Researcher: The target is a carrier domain-containing protein from Gammaproteobacteria: MGLDAVEFIISIEKHYSITLPDEDLEGLAVVGNFVVYVANACEMQNGNEIEFEEVYETVKCFLYRDFNIPANEINLKSHFVNDLGMG

The starting nanobody, numbered sequentially along its chain, is: QVQLVESGGGLAQAGGSLRLSCAASGRTFRIGIMAWFRQPPGKEREFVAAGRWRSGSTYYADSVKGRFTISRDNAKNTVYLQMNSLKPEDTAVYYCAAIARVPPDSREIRLYWGQGTQVTVSS

Backbone model:
Amino acid sequence: MGLDAVEFIISIEKHYSITLPDEDLEGLAVVGNFVVYVANACEMQNGNEIEFEEVYETVKCFLYRDFNIPANEINLKSHFVNDLGMG
Amino acid sequence: QVQLVESGGGLAQAGGSLRLSCAASGRTFRIGIMAWFRQPPGKEREFVAAGRWRSGSTYYADSVKGRFTISRDNAKNTVYLQMNSLKPEDTAVYYCAAIARVPPDSREIRLYWGQGTQVTVSS
């Protein structure tokens, strides 16, 4: 996972006050997979049941804000590196 | 610590139905979310459906919404995927995934994958 992806993950961790184990992240380079994982971490670590759609919207917002990736280029099948250019 | 076993795959005709099952077993875990993913031929694994274990709330990929239904049986530690109105594009290996606390009283979470079950939809 590249430096952009690490920075993005750190931003998400800070926003939700969660910790995402590095061991699991290798298999979560697709947006939809990541959204589900983050939603679980919010519930299991903090007791916060955040709607999956809300997490997805936050992910899209951070990708635009921090990496200039327009929301219309993002879908649940997008690969952070291969499709969205986060190296 | 957690093993996931998928079943119920096979051959279906377009417009038909299949029901997948995924049983979770092992020691000292507590399921948070169970999910289904699929890997079409020559493509990367993609999200299909997820369900929260406790609340039962669900979320679906747009391509399957209205056709597929995720459900659970807490007593059996089993999640199901009812697949209706099947299309050839649904042909894939379907994987069950669980995100669980291990051990159940900790804040540690882990992602577990099953080995997959083949679904083939012919036109």

Modeller: Every structure and binding outcome here is a prediction from a modelled interface, not a measurement.

Researcher: Would ordering Ile33→His with Leu111→Gln give me a better binder?

Modeller: Yes, a far better one is predicted, and it becomes the baseline. In CDR1, Ile33 packs against target Val36, Asn40 and Phe52. Histidine keeps Asn40, reaches Met44 and hydrogen-bonds to Glu43. In CDR3, Gln111 retains leucine's backbone hydrogen bond to target Asp24 but packs against Tyr37 instead. Polar side chains may suit these acidic surroundings, though neither substitution can be credited alone.

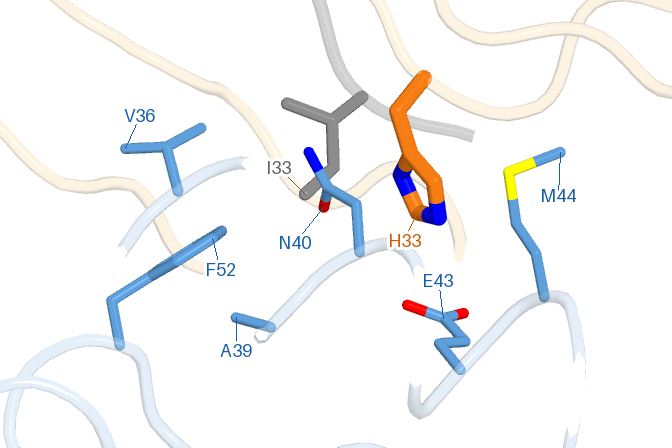
Ile33→His near target Asn40, Glu43 and Met44, with the old side chain gray, the new one orange and target residues blue. In every panel, a dashed line is a polar contact in that particular model; the text counts only contacts that most of the models share.

Researcher: Is complex formation favoured or disfavoured by Arg52→Met and Arg54→Asp?

Modeller: Strongly disfavoured in the prediction, with no reliable placement of the binder. In CDR2, Arg52 makes a salt bridge with target Glu43 and a hydrogen bond to the Ile50 backbone, and methionine's side chain can supply neither. Arg54 only grazes target Glu43 and Glu49, but an aspartate there would probably repel them.

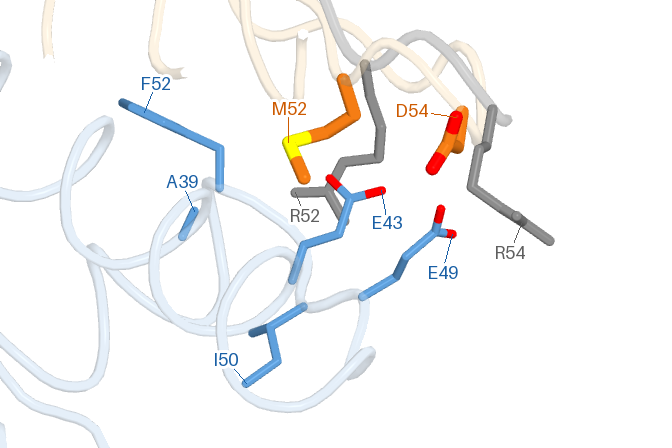
Arg52→Met and Arg54→Asp near target Glu43, Glu49 and Ile50.

Researcher: With Tyr59→Phe and Arg110→Lys, would the binder hold on more firmly?

Modeller: No, less firmly, as modelled. Tyr59 in CDR2 hydrogen-bonds to target Glu53. Phenylalanine packs among target Val35, Phe52, Tyr56 and Leu76 but lacks the hydroxyl for that bond, which may be the cost. In CDR3, Lys110 rests against target Glu23, which arginine only brushes.

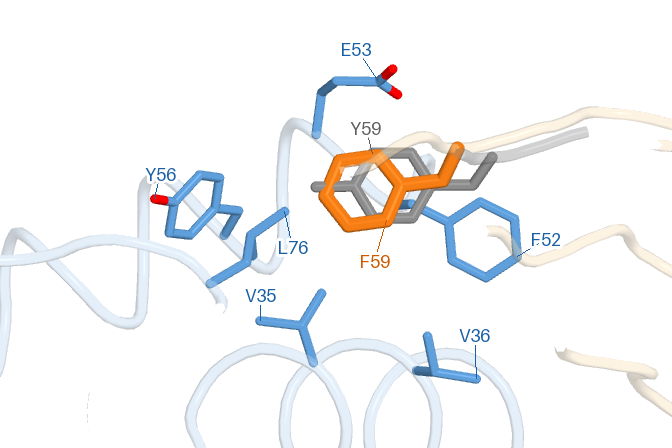
Tyr59→Phe near target Phe52, Glu53, Tyr56 and Leu76.

Researcher: Is the interaction likely to be reinforced by Arg110→Tyr and Gln111→Trp?

Modeller: No, it is predicted to be badly undermined, and the docking becomes uncertain. The pair removes a positive charge near target Glu23 and Asp24 and puts a large ring where Gln111 meets target Tyr37. Crowding or lost charge attraction could be responsible.

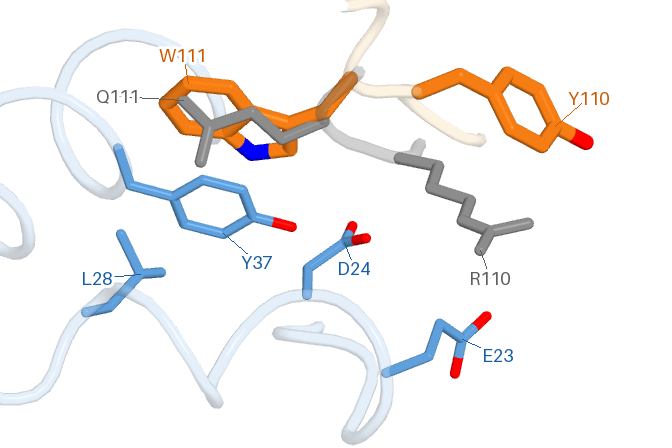
Arg110→Tyr and Gln111→Trp near target Glu23, Asp24 and Tyr37.

Researcher: What are Phe29→Asp and Ile99→Leu likely to do to binding?

Modeller: They are predicted to enhance it, so both enter the baseline. CDR1 position 29 has no consistent target contact either way, and Leu99 in CDR3 touches target Tyr37, Asn40 and Met44, just as isoleucine does. Elsewhere, the binder's His33 gains a hydrogen bond to target Asn40, and its Arg54 a salt bridge with target Glu43. Leucine's shape may let its neighbours settle better, but the substituted residues' own contacts don't explain the gain.

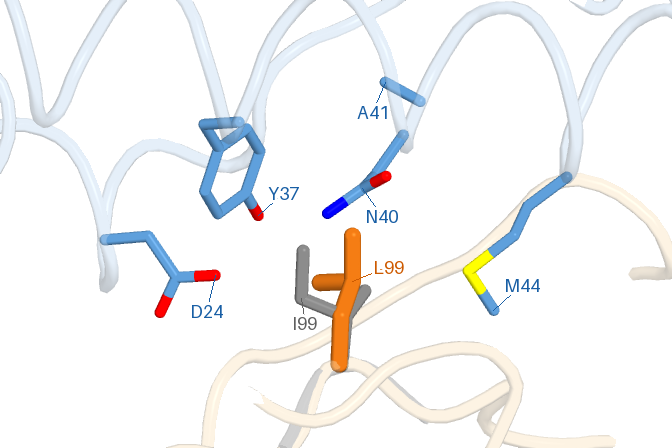
Ile99→Leu near target Tyr37, Asn40 and Met44.

Researcher: Would I get a better binder from His33→Val and Gln111→Leu?

Modeller: No, a worse one is predicted. Valine still touches target Asn40 and Met44 but gives up histidine's hydrogen bonds to Asn40 and Glu43. Leu111 keeps the backbone bond to target Asp24 and adds packing with Asp24 and Leu28. That extra contact apparently doesn't compensate for what the pair gives up.

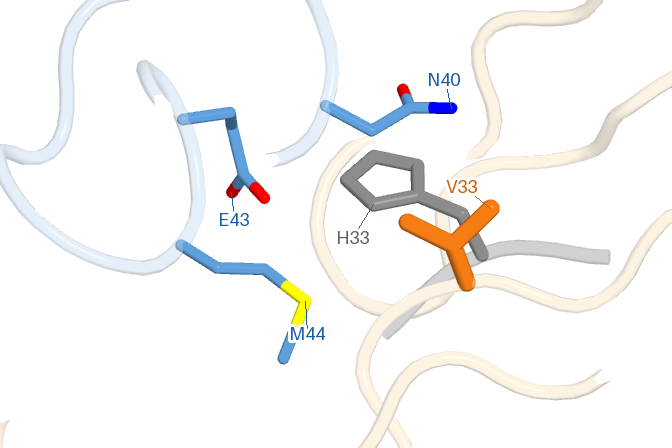
His33→Val near target Asn40, Glu43 and Met44.

Researcher: Do Leu99→Phe and Ile109→Trp favour or disfavour the complex?

Modeller: They heavily disfavour it in the model, which finds no dependable arrangement. Both CDR3 residues lie against target Tyr37 and Met44, and Ile109 also touches target Pro21, Ala41 and Gln45. Two larger rings may simply overfill this shared patch.

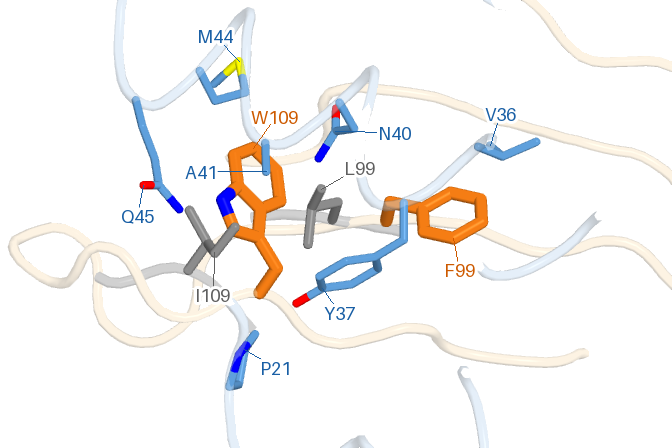
Leu99→Phe and Ile109→Trp near target Pro21, Tyr37 and Met44.

Researcher: Would Gly32→Ile and Arg110→Lys give a firmer hold?

Modeller: No, the expected hold is much weaker, and the binder's position is unclear. Gly32 in CDR1 just skims target Met44, and a branched residue could crowd that spot or restrict the loop. Arg110 now forms a salt bridge with target Glu23. Lysine keeps the charge, but perhaps not the geometry.

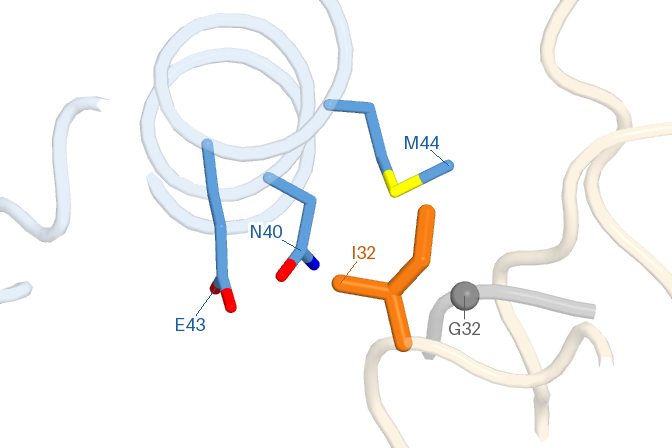
Gly32→Ile near target Asn40, Glu43 and Met44.

Researcher: Are Arg107→Asn and Gln111→Trp likely to reinforce the interaction?

Modeller: No, the prediction has it severely undermined, without a trustworthy structure. Arg107 in CDR3 hydrogen-bonds to target Asn46 and the backbones of Ser17 and Gln45, a spread that asparagine is probably too short to cover. Trp111 also appears in an earlier poor design, so either could be at fault.

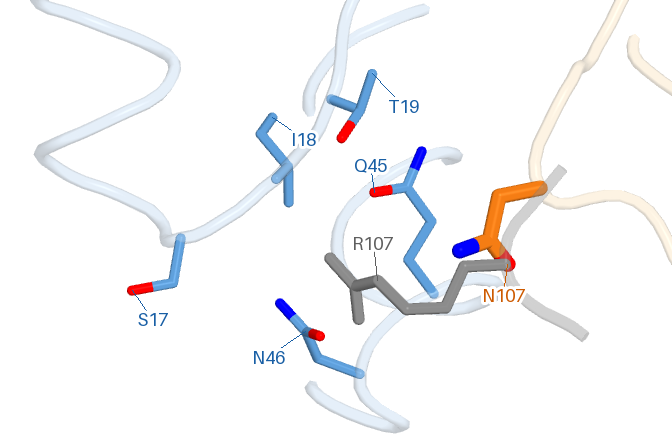
Arg107→Asn near target Ser17, Gln45 and Asn46.

Researcher: What should His33→Tyr and Arg52→His do to binding?

Modeller: They are predicted to diminish it greatly, leaving no convincing bound structure. Tyrosine needs more room than histidine beside target Asn40 and Glu43. His52 is shorter than arginine and mostly uncharged, so it probably cannot keep this baseline's salt bridge with target Glu49.

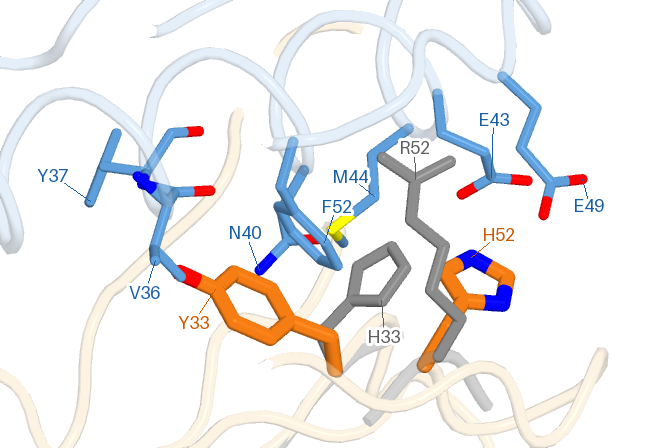
His33→Tyr and Arg52→His, laid onto the baseline's pose, near target Asn40, Glu43 and Glu49.

Researcher: Would ordering Arg107→Lys with Gln111→Arg get me a better binder?

Modeller: No, a far worse one is predicted, with its placement unresolved. Lysine keeps the charge at 107 but lacks arginine's broad, flat group for donating several hydrogen bonds. Arg111 might seem to suit target Asp24, yet glutamine's bond there uses its backbone, and a longer side chain may fit poorly beside target Tyr37.

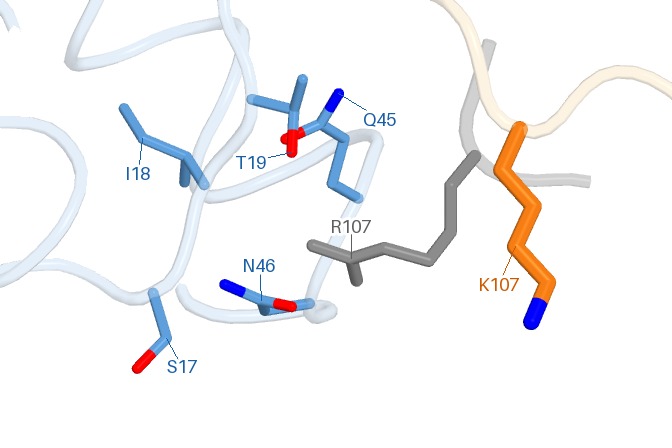
Arg107→Lys, laid onto the baseline's pose, near target Ser17, Gln45 and Asn46.

Researcher: Is complex formation helped or hindered by Ser55→Thr and Arg101→Trp?

Modeller: Greatly hindered, according to the model, which cannot place the binder with confidence. Ser55 in CDR2 hydrogen-bonds to target Glu49, and threonine keeps the hydroxyl while adding a methyl. Arg101 in CDR3 lies against target Met44 and bonds to its backbone, which a rigid tryptophan may struggle to copy.

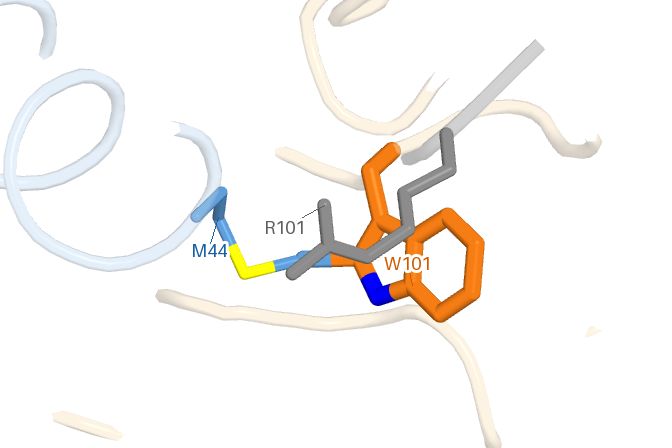
Arg101→Trp near target Met44.

Researcher: With Ser55→Asp and Arg107→Asp, would the binder grip more firmly?

Modeller: No, far less firmly in the prediction, and no credible complex emerges. Asp55 would face the like charge of target Glu49. Asp107 cannot donate side-chain hydrogen bonds to the backbone oxygens of target Ser17 and Gln45. Both seem to put negative charge where a donor belongs.

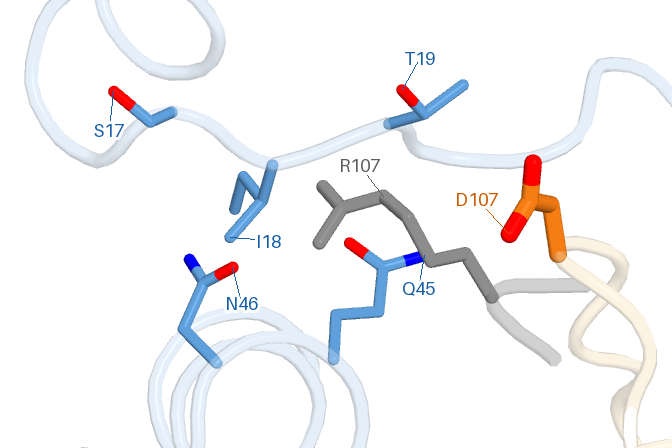
Arg107→Asp, laid onto the baseline's pose, near target Ser17, Gln45 and Asn46.

Researcher: Is the interaction likely to be strengthened by Ser55→Pro and Arg110→Gly?

Modeller: No, it is expected to be sharply weakened, with the binding mode left in doubt. Proline removes the hydroxyl that bonds to target Glu49, and glycine removes the salt bridge with target Glu23. Both could also disturb their loops, one by stiffening and the other by loosening.

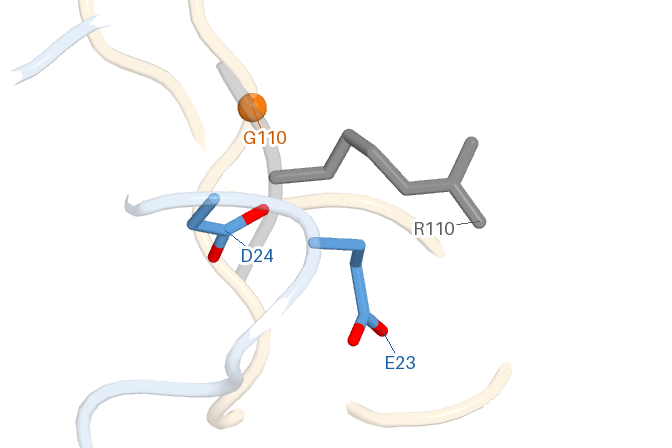
Arg110→Gly near target Glu23 and Asp24.

Researcher: What are His33→Ala and Pro103→Gly likely to do to binding?

Modeller: They are predicted to enhance it, and this is the new baseline. Alanine drops both of histidine's hydrogen bonds and touches only target Asn40, so those bonds are evidently dispensable here. CDR3 position 103 makes no lasting target contact before or after. The binder's Ser57 gains a hydrogen bond to target Glu49, while several other contacts disappear. A smaller residue or a freer loop may ease the fit, but the contacts alone don't account for it.

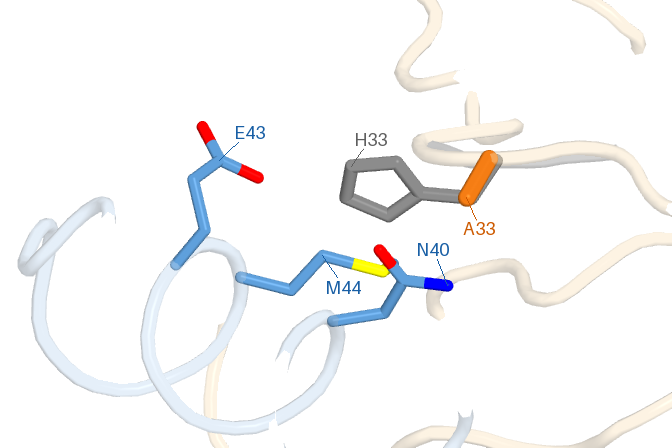
His33→Ala near target Asn40, Glu43 and Met44.

Researcher: Would Ser57→Leu with Arg107→Pro make a better binder?

Modeller: No, the prediction is for a far worse one. In CDR2, leucine loses serine's bond to target Glu49 and makes only glancing contact nearby. Pro107 scarcely reaches target Gln45, and arginine's bonds to Ser17, Gln45 and Asn46 are all gone. Proline has no backbone NH to donate either. Losing polar anchors in two loops probably explains the drop.

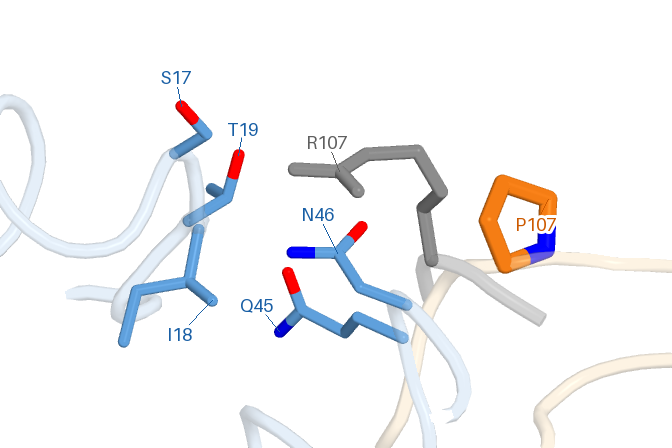
Arg107→Pro near target Ser17, Gln45 and Asn46.

Researcher: Is the complex favoured or disfavoured by Leu99→Tyr and Arg107→Gly?

Modeller: Strongly disfavoured, as computed. Tyr99 trades contact with target Met44 for Val36 and hydrogen-bonds to target Asn33, while the binder's framework residues Arg45 and Phe47 lose their backbone bonds to Asn33. Gly107 keeps the backbone bond to target Gln45 but loses Ser17 and Asn46. The ring may displace the framework just as CDR3 loses an anchor.

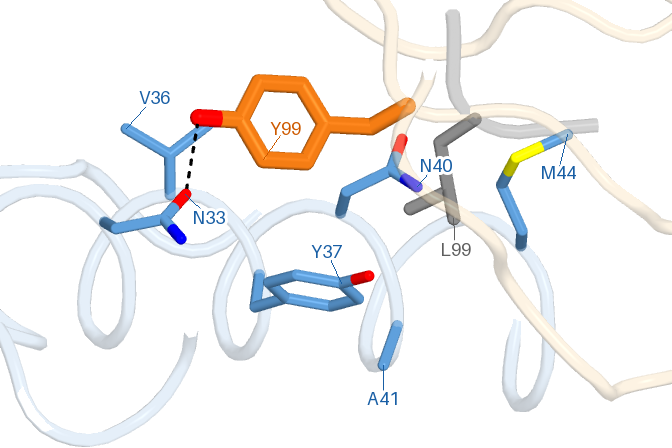
Leu99→Tyr near target Asn33, Val36, Tyr37 and Met44.

Researcher: Would the binder hold on more firmly with Ala33→Val and Leu99→Ile?

Modeller: No, less firmly in the model. Val33 adds contact with target Val36 and a backbone bond to Asn40, while Ile99 shifts from target Met44 to Val36. The framework's backbone bonds to target Asn33 are lost again, as is the bond from the binder's Arg52 to target Ala39. Both new side chains branch close to the backbone, which may nudge the binder out of its better seating.

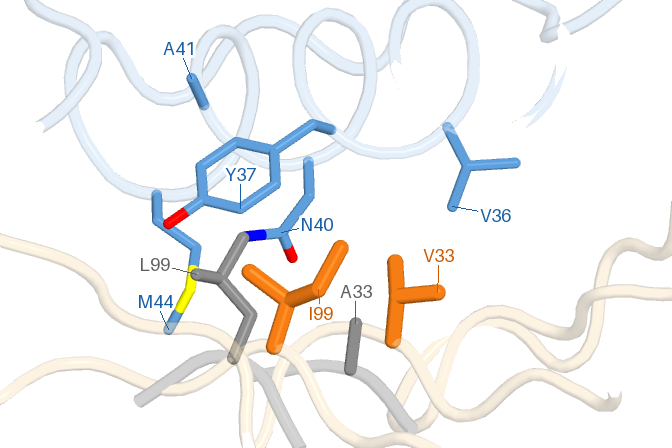
Ala33→Val and Leu99→Ile near target Val36, Asn40 and Met44.

Researcher: Are Ala33→Val and Arg52→Ser likely to reinforce the interaction?

Modeller: No, they are predicted to undermine it severely, and no docking is reliable. Arg52 bonds to the backbones of target Ala39 and Ile50, lies against Phe52 and forms a salt bridge with Glu49. Serine is too short to span these. Val33 still permits a defined complex in other designs, which casts suspicion on Ser52 without isolating it.

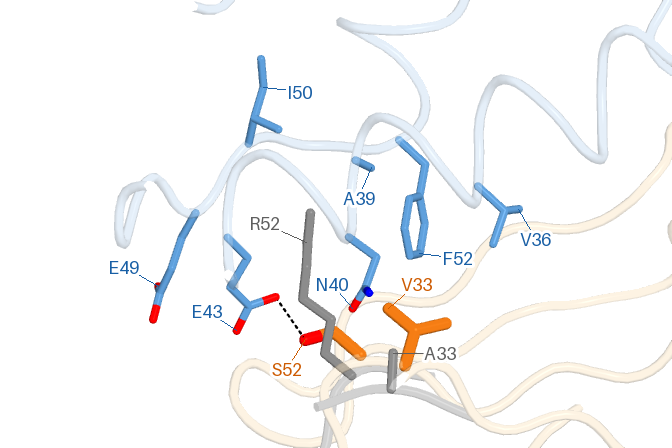
Ala33→Val and Arg52→Ser near target Asn40, Glu49, Ile50 and Phe52.

Researcher: Which design comes out best overall?

Modeller: The one carrying Phe29→Asp, Ile33→Ala, Ile99→Leu, Pro103→Gly and Leu111→Gln. It has a confidently modelled interface and is predicted to bind far better than the start. Its sequence is: QVQLVESGGGLAQAGGSLRLSCAASGRTDRIGAMAWFRQPPGKEREFVAAGRWRSGSTYYADSVKGRFTISRDNAKNTVYLQMNSLKPEDTAVYYCAALARVGPDSREIRQYWGQGTQVTVSS

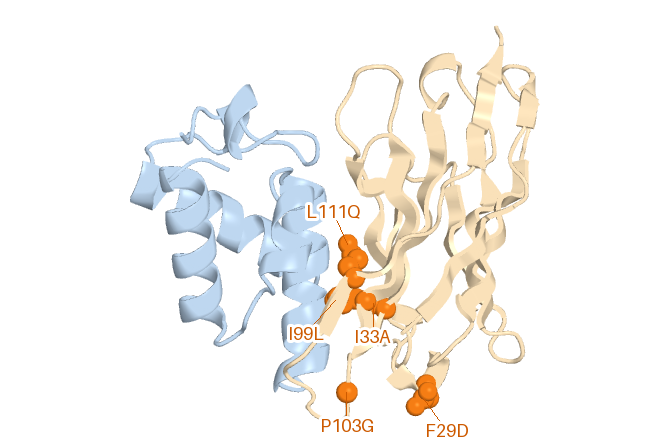
The final complex, with the target pale blue, the binder pale orange and side chains that differ from the start as orange spheres.

Researcher: What does this target want from a binder?

Modeller: The predictions favour compact packing surrounded by hydrogen-bond donors, though paired substitutions make each individual preference an inference.

At the centre, they favour medium aliphatic side chains, Leu99 and Ile109, against the target helix bearing Tyr37, Asn40 and Met44, with a small Ala33 alongside. The framework contributes too: Phe47 covers target Gly32 and Val36, and Glu46 pairs with target Lys77.

Around that centre, they favour long, positive arginines: Arg52 at target Glu49 and nearby backbone, Arg107 at target Ser17 and Asn46, and Arg110 beside target Glu23. Hydroxyls suit the target's glutamates, with Ser55 and Ser57 bonding to Glu49 and Tyr59 to Glu53. Gln111 offers a modest polar side chain by target Asp24 and Tyr37.

The things to avoid, on these predictions, are large rings at binder positions 99, 109 and 111, negative charges facing target Glu43 and Glu49, and replacements for Arg52 or Arg107, even lysine at 107.